The target is an archaeal polymerase nucleotidyl transferase domain-containing protein.

Target sequence: MAKEKNIKRITRQYIQRLARNMTINKVILTGSWASGTYLEDSDIDLIIVSDGFSAMPVPERLRYLQKEWKNRIPLEAFGYTVEEFRKLRQRSTYVKDAIRNGIVLEETRFERPKKVRSEAVRGGGLHSPK

Starting minibinder sequence: MSRVRVVRMSDPEASRERLEELLARAERLIRELGEDAPYVFTLPRDDDDPIAYVVVYLPDGDAWVFAASEEGKRLGRLMVRHLRRLQ

Computed backbone of the complex, before any changes:
Amino acid sequence: MAKEKNIKRITRQYIQRLARNMTINKVILTGSWASGTYLEDSDIDLIIVSDGFSAMPVPERLRYLQKEWKNRIPLEAFGYTVEEFRKLRQRSTYVKDAIRNGIVLEETRFERPKKVRSEAVRGGGLHSPK
Amino acid sequence: MSRVRVVRMSDPEASRERLEELLARAERLIRELGEDAPYVFTLPRDDDDPIAYVVVYLPDGDAWVFAASEEGKRLGRLMVRHLRRLQ
Repeated sequence: MAKEKNIKRITRQYIQRLARNMTINKVILTGSWASGTYLEDSDIDLIIVSDGFSAMPVPERLRYLQKEWKNRIPLEAFGYTVEEFRKLRQRSTYVKDAIRNGIVLEETRFERPKKVRSEAVRGGGLHSPK
Repeated sequence: MSRVRVVRMSDPEASRERLEELLARAERLIRELGEDAPYVFTLPRDDDDPIAYVVVYLPDGDAWVFAASEEGKRLGRLMVRHLRRLQ
């Protein structure tokens, strides 16, 4: 109980830092902290929805989200645009589970889907999966 | 459960030659495992940014992360998690 309230507080402070640089449309706390099955060393699992990611390839999103985290508790944060999240709601068991069983920490209730182009990023001449 | 294996380089600072070494090691591993057309990802970077990693993602969901730094290993593991969550 007290640990869950502390985790929610810490993650909301993190969301406020992110919000200085982008509009945060939705944040879901998922995984063991959301279900109460956590261990002391369990990662904090977040889904972050923002159109601020539209110009960021996934590797850069992961780096940015880790760089902005200022707590010793390990973080697993994944950022999606509004449109990417909308598509994943339809086909990803992970996202479906997070919506069903996660804790919504932030949400803009009137956000409409936007047309956003997000492509896999290739480095060094290697190609991404499709 | 699918496995993530992390291969640490002996030199912690990444370079162009190190990235090529990581890619060559990934290709040898793929050949030894007998897998077809696995997926390989790299982090885009400046020439002066040592945060390079290679992710080899196999058809069965197993993955290898080749990285020269702790930050590269962490980001590689997160990329593997991202890839798994697209399914």

All structures and outcomes here are computed rather than measured, so every statement about binding is a prediction.

## Variant 1: R74S

The binder's R74, on helix 2, rests against target Q66. With serine there, the calculation has no real preference, and the starting design remains the running best. S74 makes no lasting contact, which suggests that this packing contributes little.

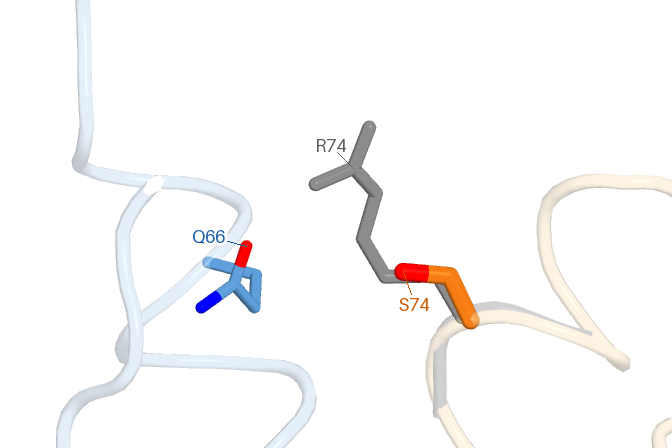
R74S beside target Q66, with the old side chain in gray, the new one in orange and the target's residues in blue. These views use one predicted model apiece and draw its polar contacts as dashes; the text counts only contacts that most of the models share.

## Variant 2: Y39E and Y53F

On the binder, Y39 in strand 2 has no stable target contact, while Y53 in strand 3 grazes target P59. The pair of substitutions is favored by the calculation and becomes the running best. E39 stays out of the interface, but F53 now packs against P59. A more hydrophobic ring plausibly suits proline, although neither substitution is tested alone.

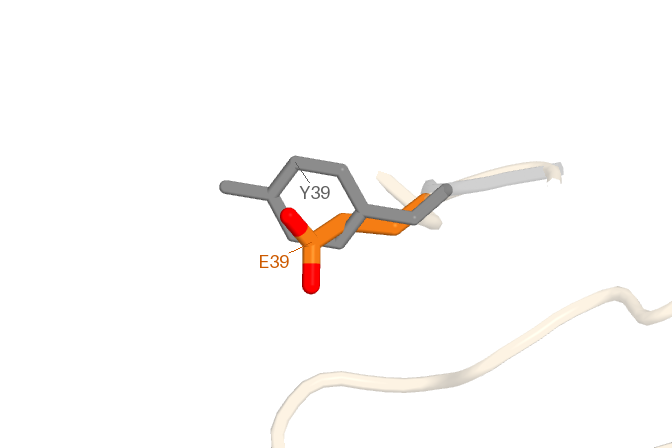
Y39E, with the old binder laid onto the new pose and no target residue near enough to draw.

## Variant 3: D46E and L75Q

The binder's loop residue D46 forms a salt bridge with target R63, and its L75, on helix 2, sits against target L62, R63 and Q66. This variant is far less likely to bind, by the model, and has no reliable pose. A polar amide in a hydrophobic contact is the likelier cause, though D46E may contribute.

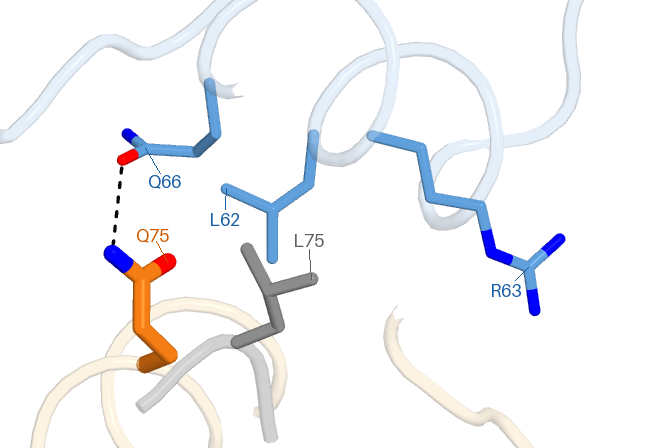
L75Q with target L62, R63 and Q66.

## Variant 4: L43A and D46E

L43, on binder strand 2, lies across target P59, E60 and R63, while binder D46 pairs with that same arginine. The variant underperforms the running best in silico. A43 only brushes P59, and E46 holds no contact despite keeping the charge. Lost packing, the lost salt bridge or both could be responsible.

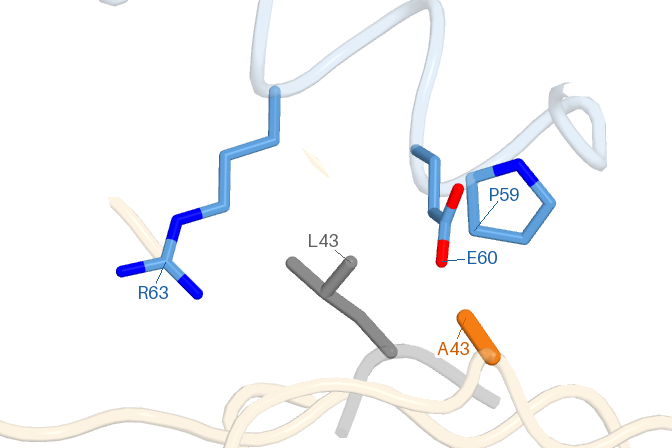
L43A with target P59, E60 and R63.

## Variant 5: R74K and L75Y

In the running best, binder R74 hydrogen-bonds to the backbone of target L75, and the binder's own L75 contacts target L62, R63 and Q66. The calculation strongly disfavors this pair and cannot place the binder with confidence. Since position 74 tolerated serine earlier, suspicion falls on the tyrosine, which may be too bulky for the leucine's site.

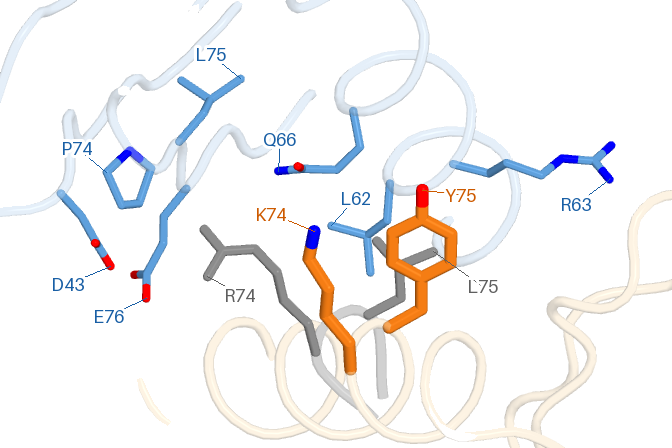
L75Y and R74K, with target residues including L62, R63, Q66 and L75.

## Variant 6: L43E and D46E

Glutamate replaces both binder L43, which covers target P59, E60 and R63, and binder D46, the salt-bridge partner of R63. By the model, binding becomes less likely. E43 sits near target E60, where like charges probably repel. E46 has no stable partner, and binder P44 loses its backbone hydrogen bond to R63. Binder M9 gains contacts with target P59 and R63, and binder S10 with R63, apparently without compensating.

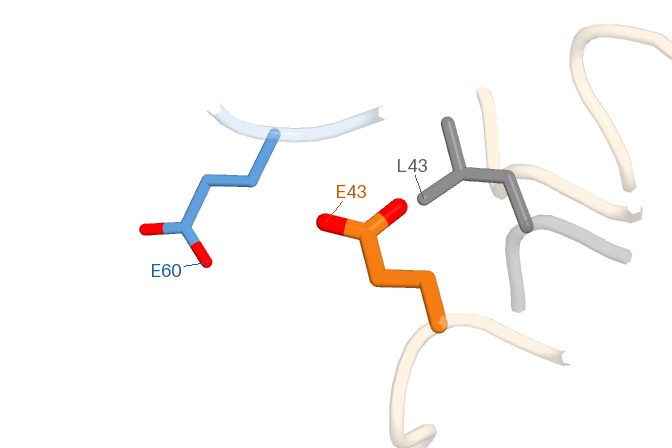
L43E near target E60, with the old binder laid onto the new pose.

## Variant 7: D49N and L78I

Binder D49, in a loop, lightly touches target R63, and binder L78, on helix 2, nestles among target L62, Q66, E76 and F78. The combination is disfavored by the calculation. N49 packs against R63 and binder H82 reaches target Y80, but I78 misses Q66, and binder L75 loses L62 and R63. The β-branched isoleucine may seat the helix less well, though the missing charge at 49 could also matter.

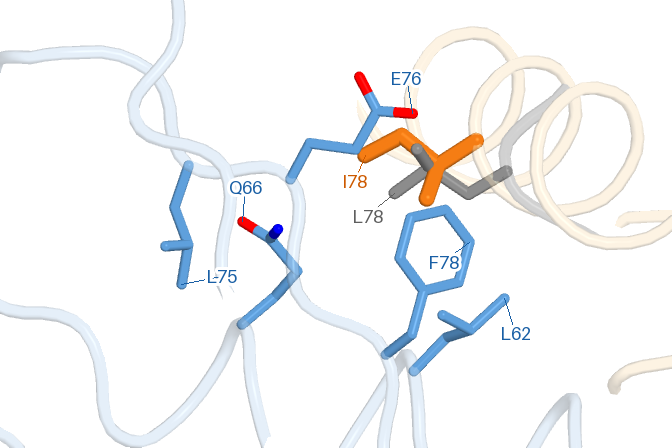
L78I with target L62, Q66, L75, E76 and F78.

## Variant 8: I51A and L78Y

The binder's loop residue I51 skims target R63, while its L78 contacts target L62, Q66, E76 and F78. In silico, the variant underperforms by a wide margin.

A51 has no persistent contact. Y78 keeps the leucine's partners and adds hydrogen bonds to target Q66 and the A77 backbone. The pose shifts, however: binder F41 and H82 gain contacts, while binder L43 leaves target P59 and E60, and binder D46 loses its salt bridge. Accommodating the ring may cost more than the new bonds return, although I51A could share the blame.

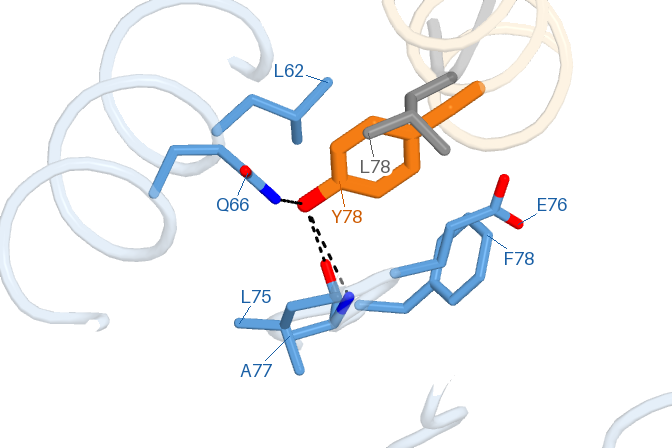
L78Y with target residues including L62, Q66, E76, A77 and F78.

## Variant 9: L43V and D49R

Binder L43 spans target P59, E60 and R63, and binder D49 just reaches R63. This variant is less likely to bind than the running best, by the model. V43 loses E60, and R49 finds no regular partner. Binder E71 gains a salt bridge to R63, while binder R74 loses its hydrogen bond to the target backbone. Reduced packing and a positive charge introduced near R63 are both plausible costs.

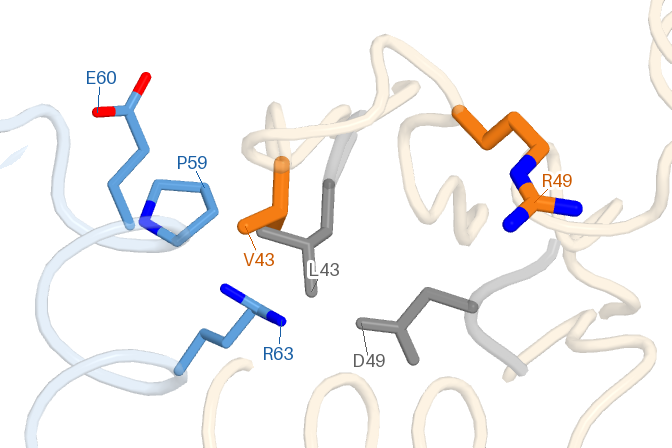
L43V and D49R with target P59, E60 and R63.

## Variant 10: Q87P

The binder's C-terminal Q87 makes only glancing contact with target R91 and S92. Proline outperforms it in silico and is carried forward in the running best. P87 packs against R91, probably because its compact, rigid ring suits the aliphatic part of the arginine better than a mobile glutamine does.

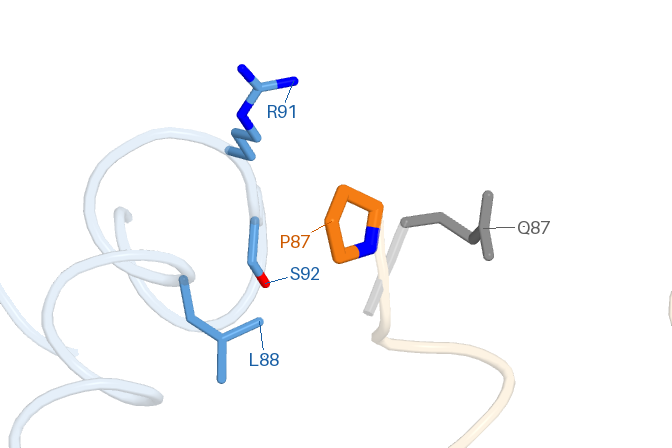
Q87P with target L88, R91 and S92.

## Variant 11: L75E

Binder L75, which lies against target L62, R63 and Q66, is changed alone. Glutamate is heavily disfavored by the calculation, and no dependable pose emerges. Although R63 offers an opposite charge, burying a carboxylate beside L62 probably costs too much, so the site appears to need hydrophobic packing.

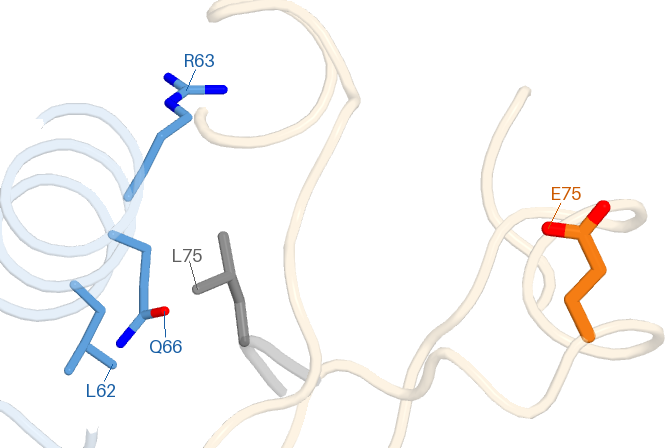
L75E laid onto the earlier design's pose, with target L62, R63 and Q66.

## Variant 12: L43V

This single substitution shortens binder L43, which contacts target P59, E60 and R63. The model makes the variant less likely to bind. V43 retains only R63, and that arginine loses its packing and salt bridge with binder D49 and its hydrogen bond to the backbone of binder I51. Leucine's reach may both cover P59 and help hold R63 against the binder's loop.

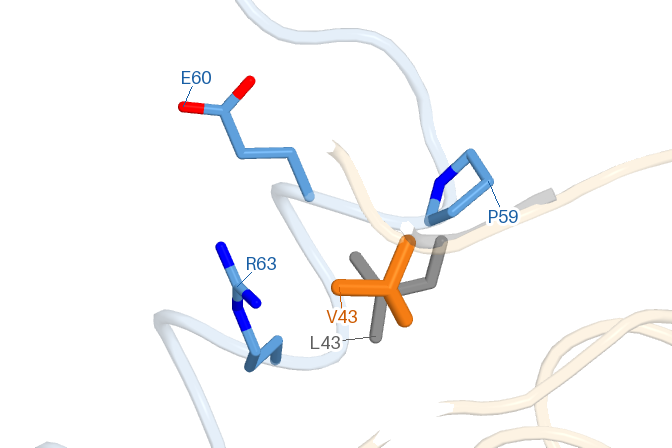
L43V with target P59, E60 and R63.

## Variant 13: R45P

R45 sits in the binder loop after strand 2, with no sustained target contact. The calculation favors proline here, and this variant becomes the running best. P45 only grazes target R63, and binder D46 loses its salt bridge to it, so the contacts do not explain the gain. A stiffer loop, or less positive charge near R63, might.

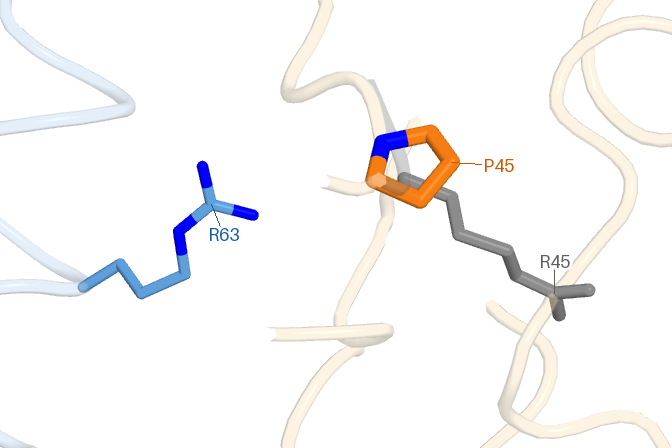
R45P beside target R63.

## Variant 14: F53L and L78E

Binder F53 leans on target P59, and binder L78 on target L62, Q66, E76 and F78. The variant underperforms severely in silico, leaving no trustworthy pose to inspect. E78 would put a negative charge in a largely hydrophobic site beside target E76, a likely penalty, though losing the ring at 53 may add to it.

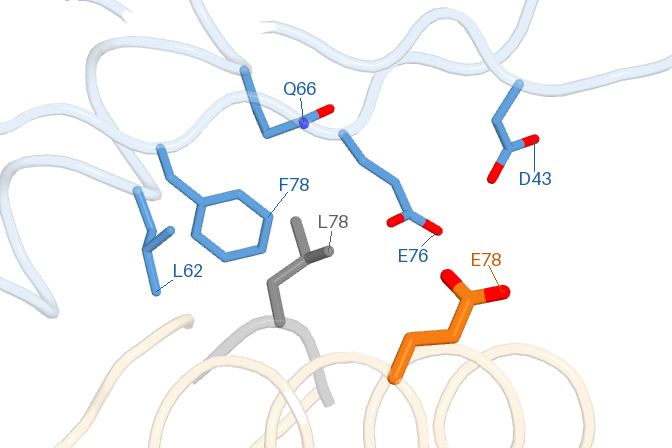
L78E laid onto the earlier design's pose, with target residues including L62, Q66, E76 and F78.

## Variant 15: R74V and L75V

Binder R74 hydrogen-bonds to the target backbone, and its neighbor L75 meets target L62, R63 and Q66. With valine at both, binding is much less likely, by the model, and the binder's placement is uncertain. Valine may be too short at 75, and adjacent β-branched residues may also weaken helix 2.

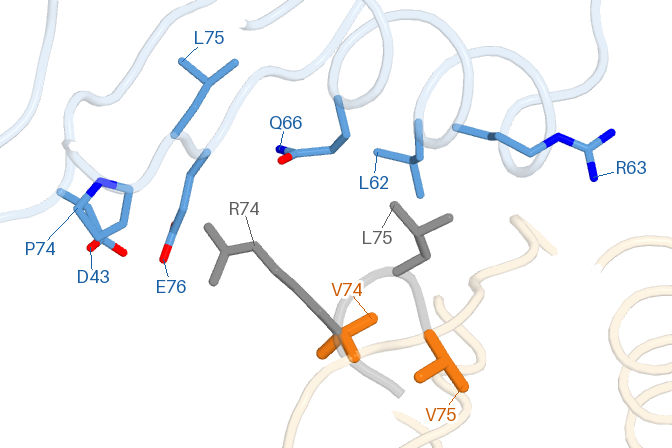
R74V and L75V laid onto the earlier design's pose, with target residues including L62, R63, Q66 and L75.

## Variant 16: D49E and L78F

In the running best, binder D49 packs and forms a salt bridge with target R63, while binder L78 touches target L62, Q66, E76 and F78. The pair is strongly disfavored by the calculation, which settles on no convincing pose. Phenylalanine, like tyrosine, may be too large at 78, but the longer acid at 49 cannot be excluded as a cause.

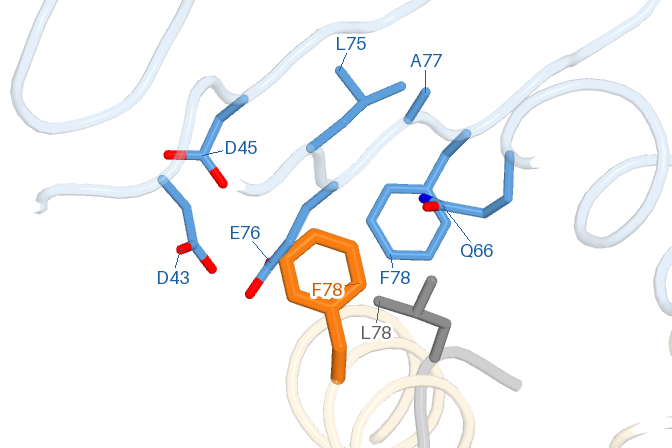
L78F laid onto the earlier design's pose, with target residues including Q66, E76, A77 and F78.

## The overall best design

The best design is variant 13, which carries Y39E, R45P, Y53F and Q87P. It far outperforms the start in silico, and its interface is predicted with confidence.

Final sequence: MSRVRVVRMSDPEASRERLEELLARAERLIRELGEDAPEVFTLPPDDDDPIAFVVVYLPDGDAWVFAASEEGKRLGRLMVRHLRRLP

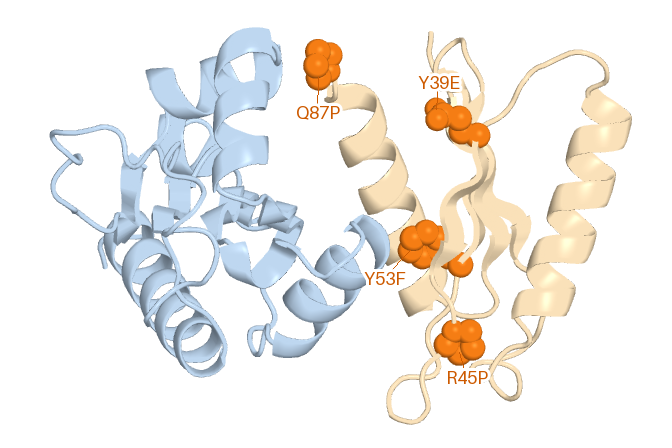
The whole final complex, with the target in pale blue, the binder in pale orange and side chains that differ from the start as orange spheres.

## What this target wants

The predictions favor leucine at binder positions 75 and 78, against the target surface around L62 and Q66. Every variant that puts a polar, charged, aromatic or β-branched residue at either is disfavored, although only L75E is tested alone. On the same helix, M79 and H82 cover target V58, R81 pairs with target E76, and R85 hydrogen-bonds to target S92 and Y94; these binder positions are never varied.

Around target P59 and R63, the model prefers leucine at binder position 43 to valine, and variants with alanine or glutamate there also underperform. Binder F53 packs against P59, though its benefit is not separated from that of Y39E. Target R63 is held by binder D49 and the backbone of binder P44 and I51, while the salt bridge from binder D46 appears dispensable.

At the binder's edges, proline is favored at both 45 and 87, and position 74 tolerates serine in the starting design. The predictions argue against charging, shortening or enlarging the binder's leucines at 43, 75 and 78, even when a replacement offers extra hydrogen bonds.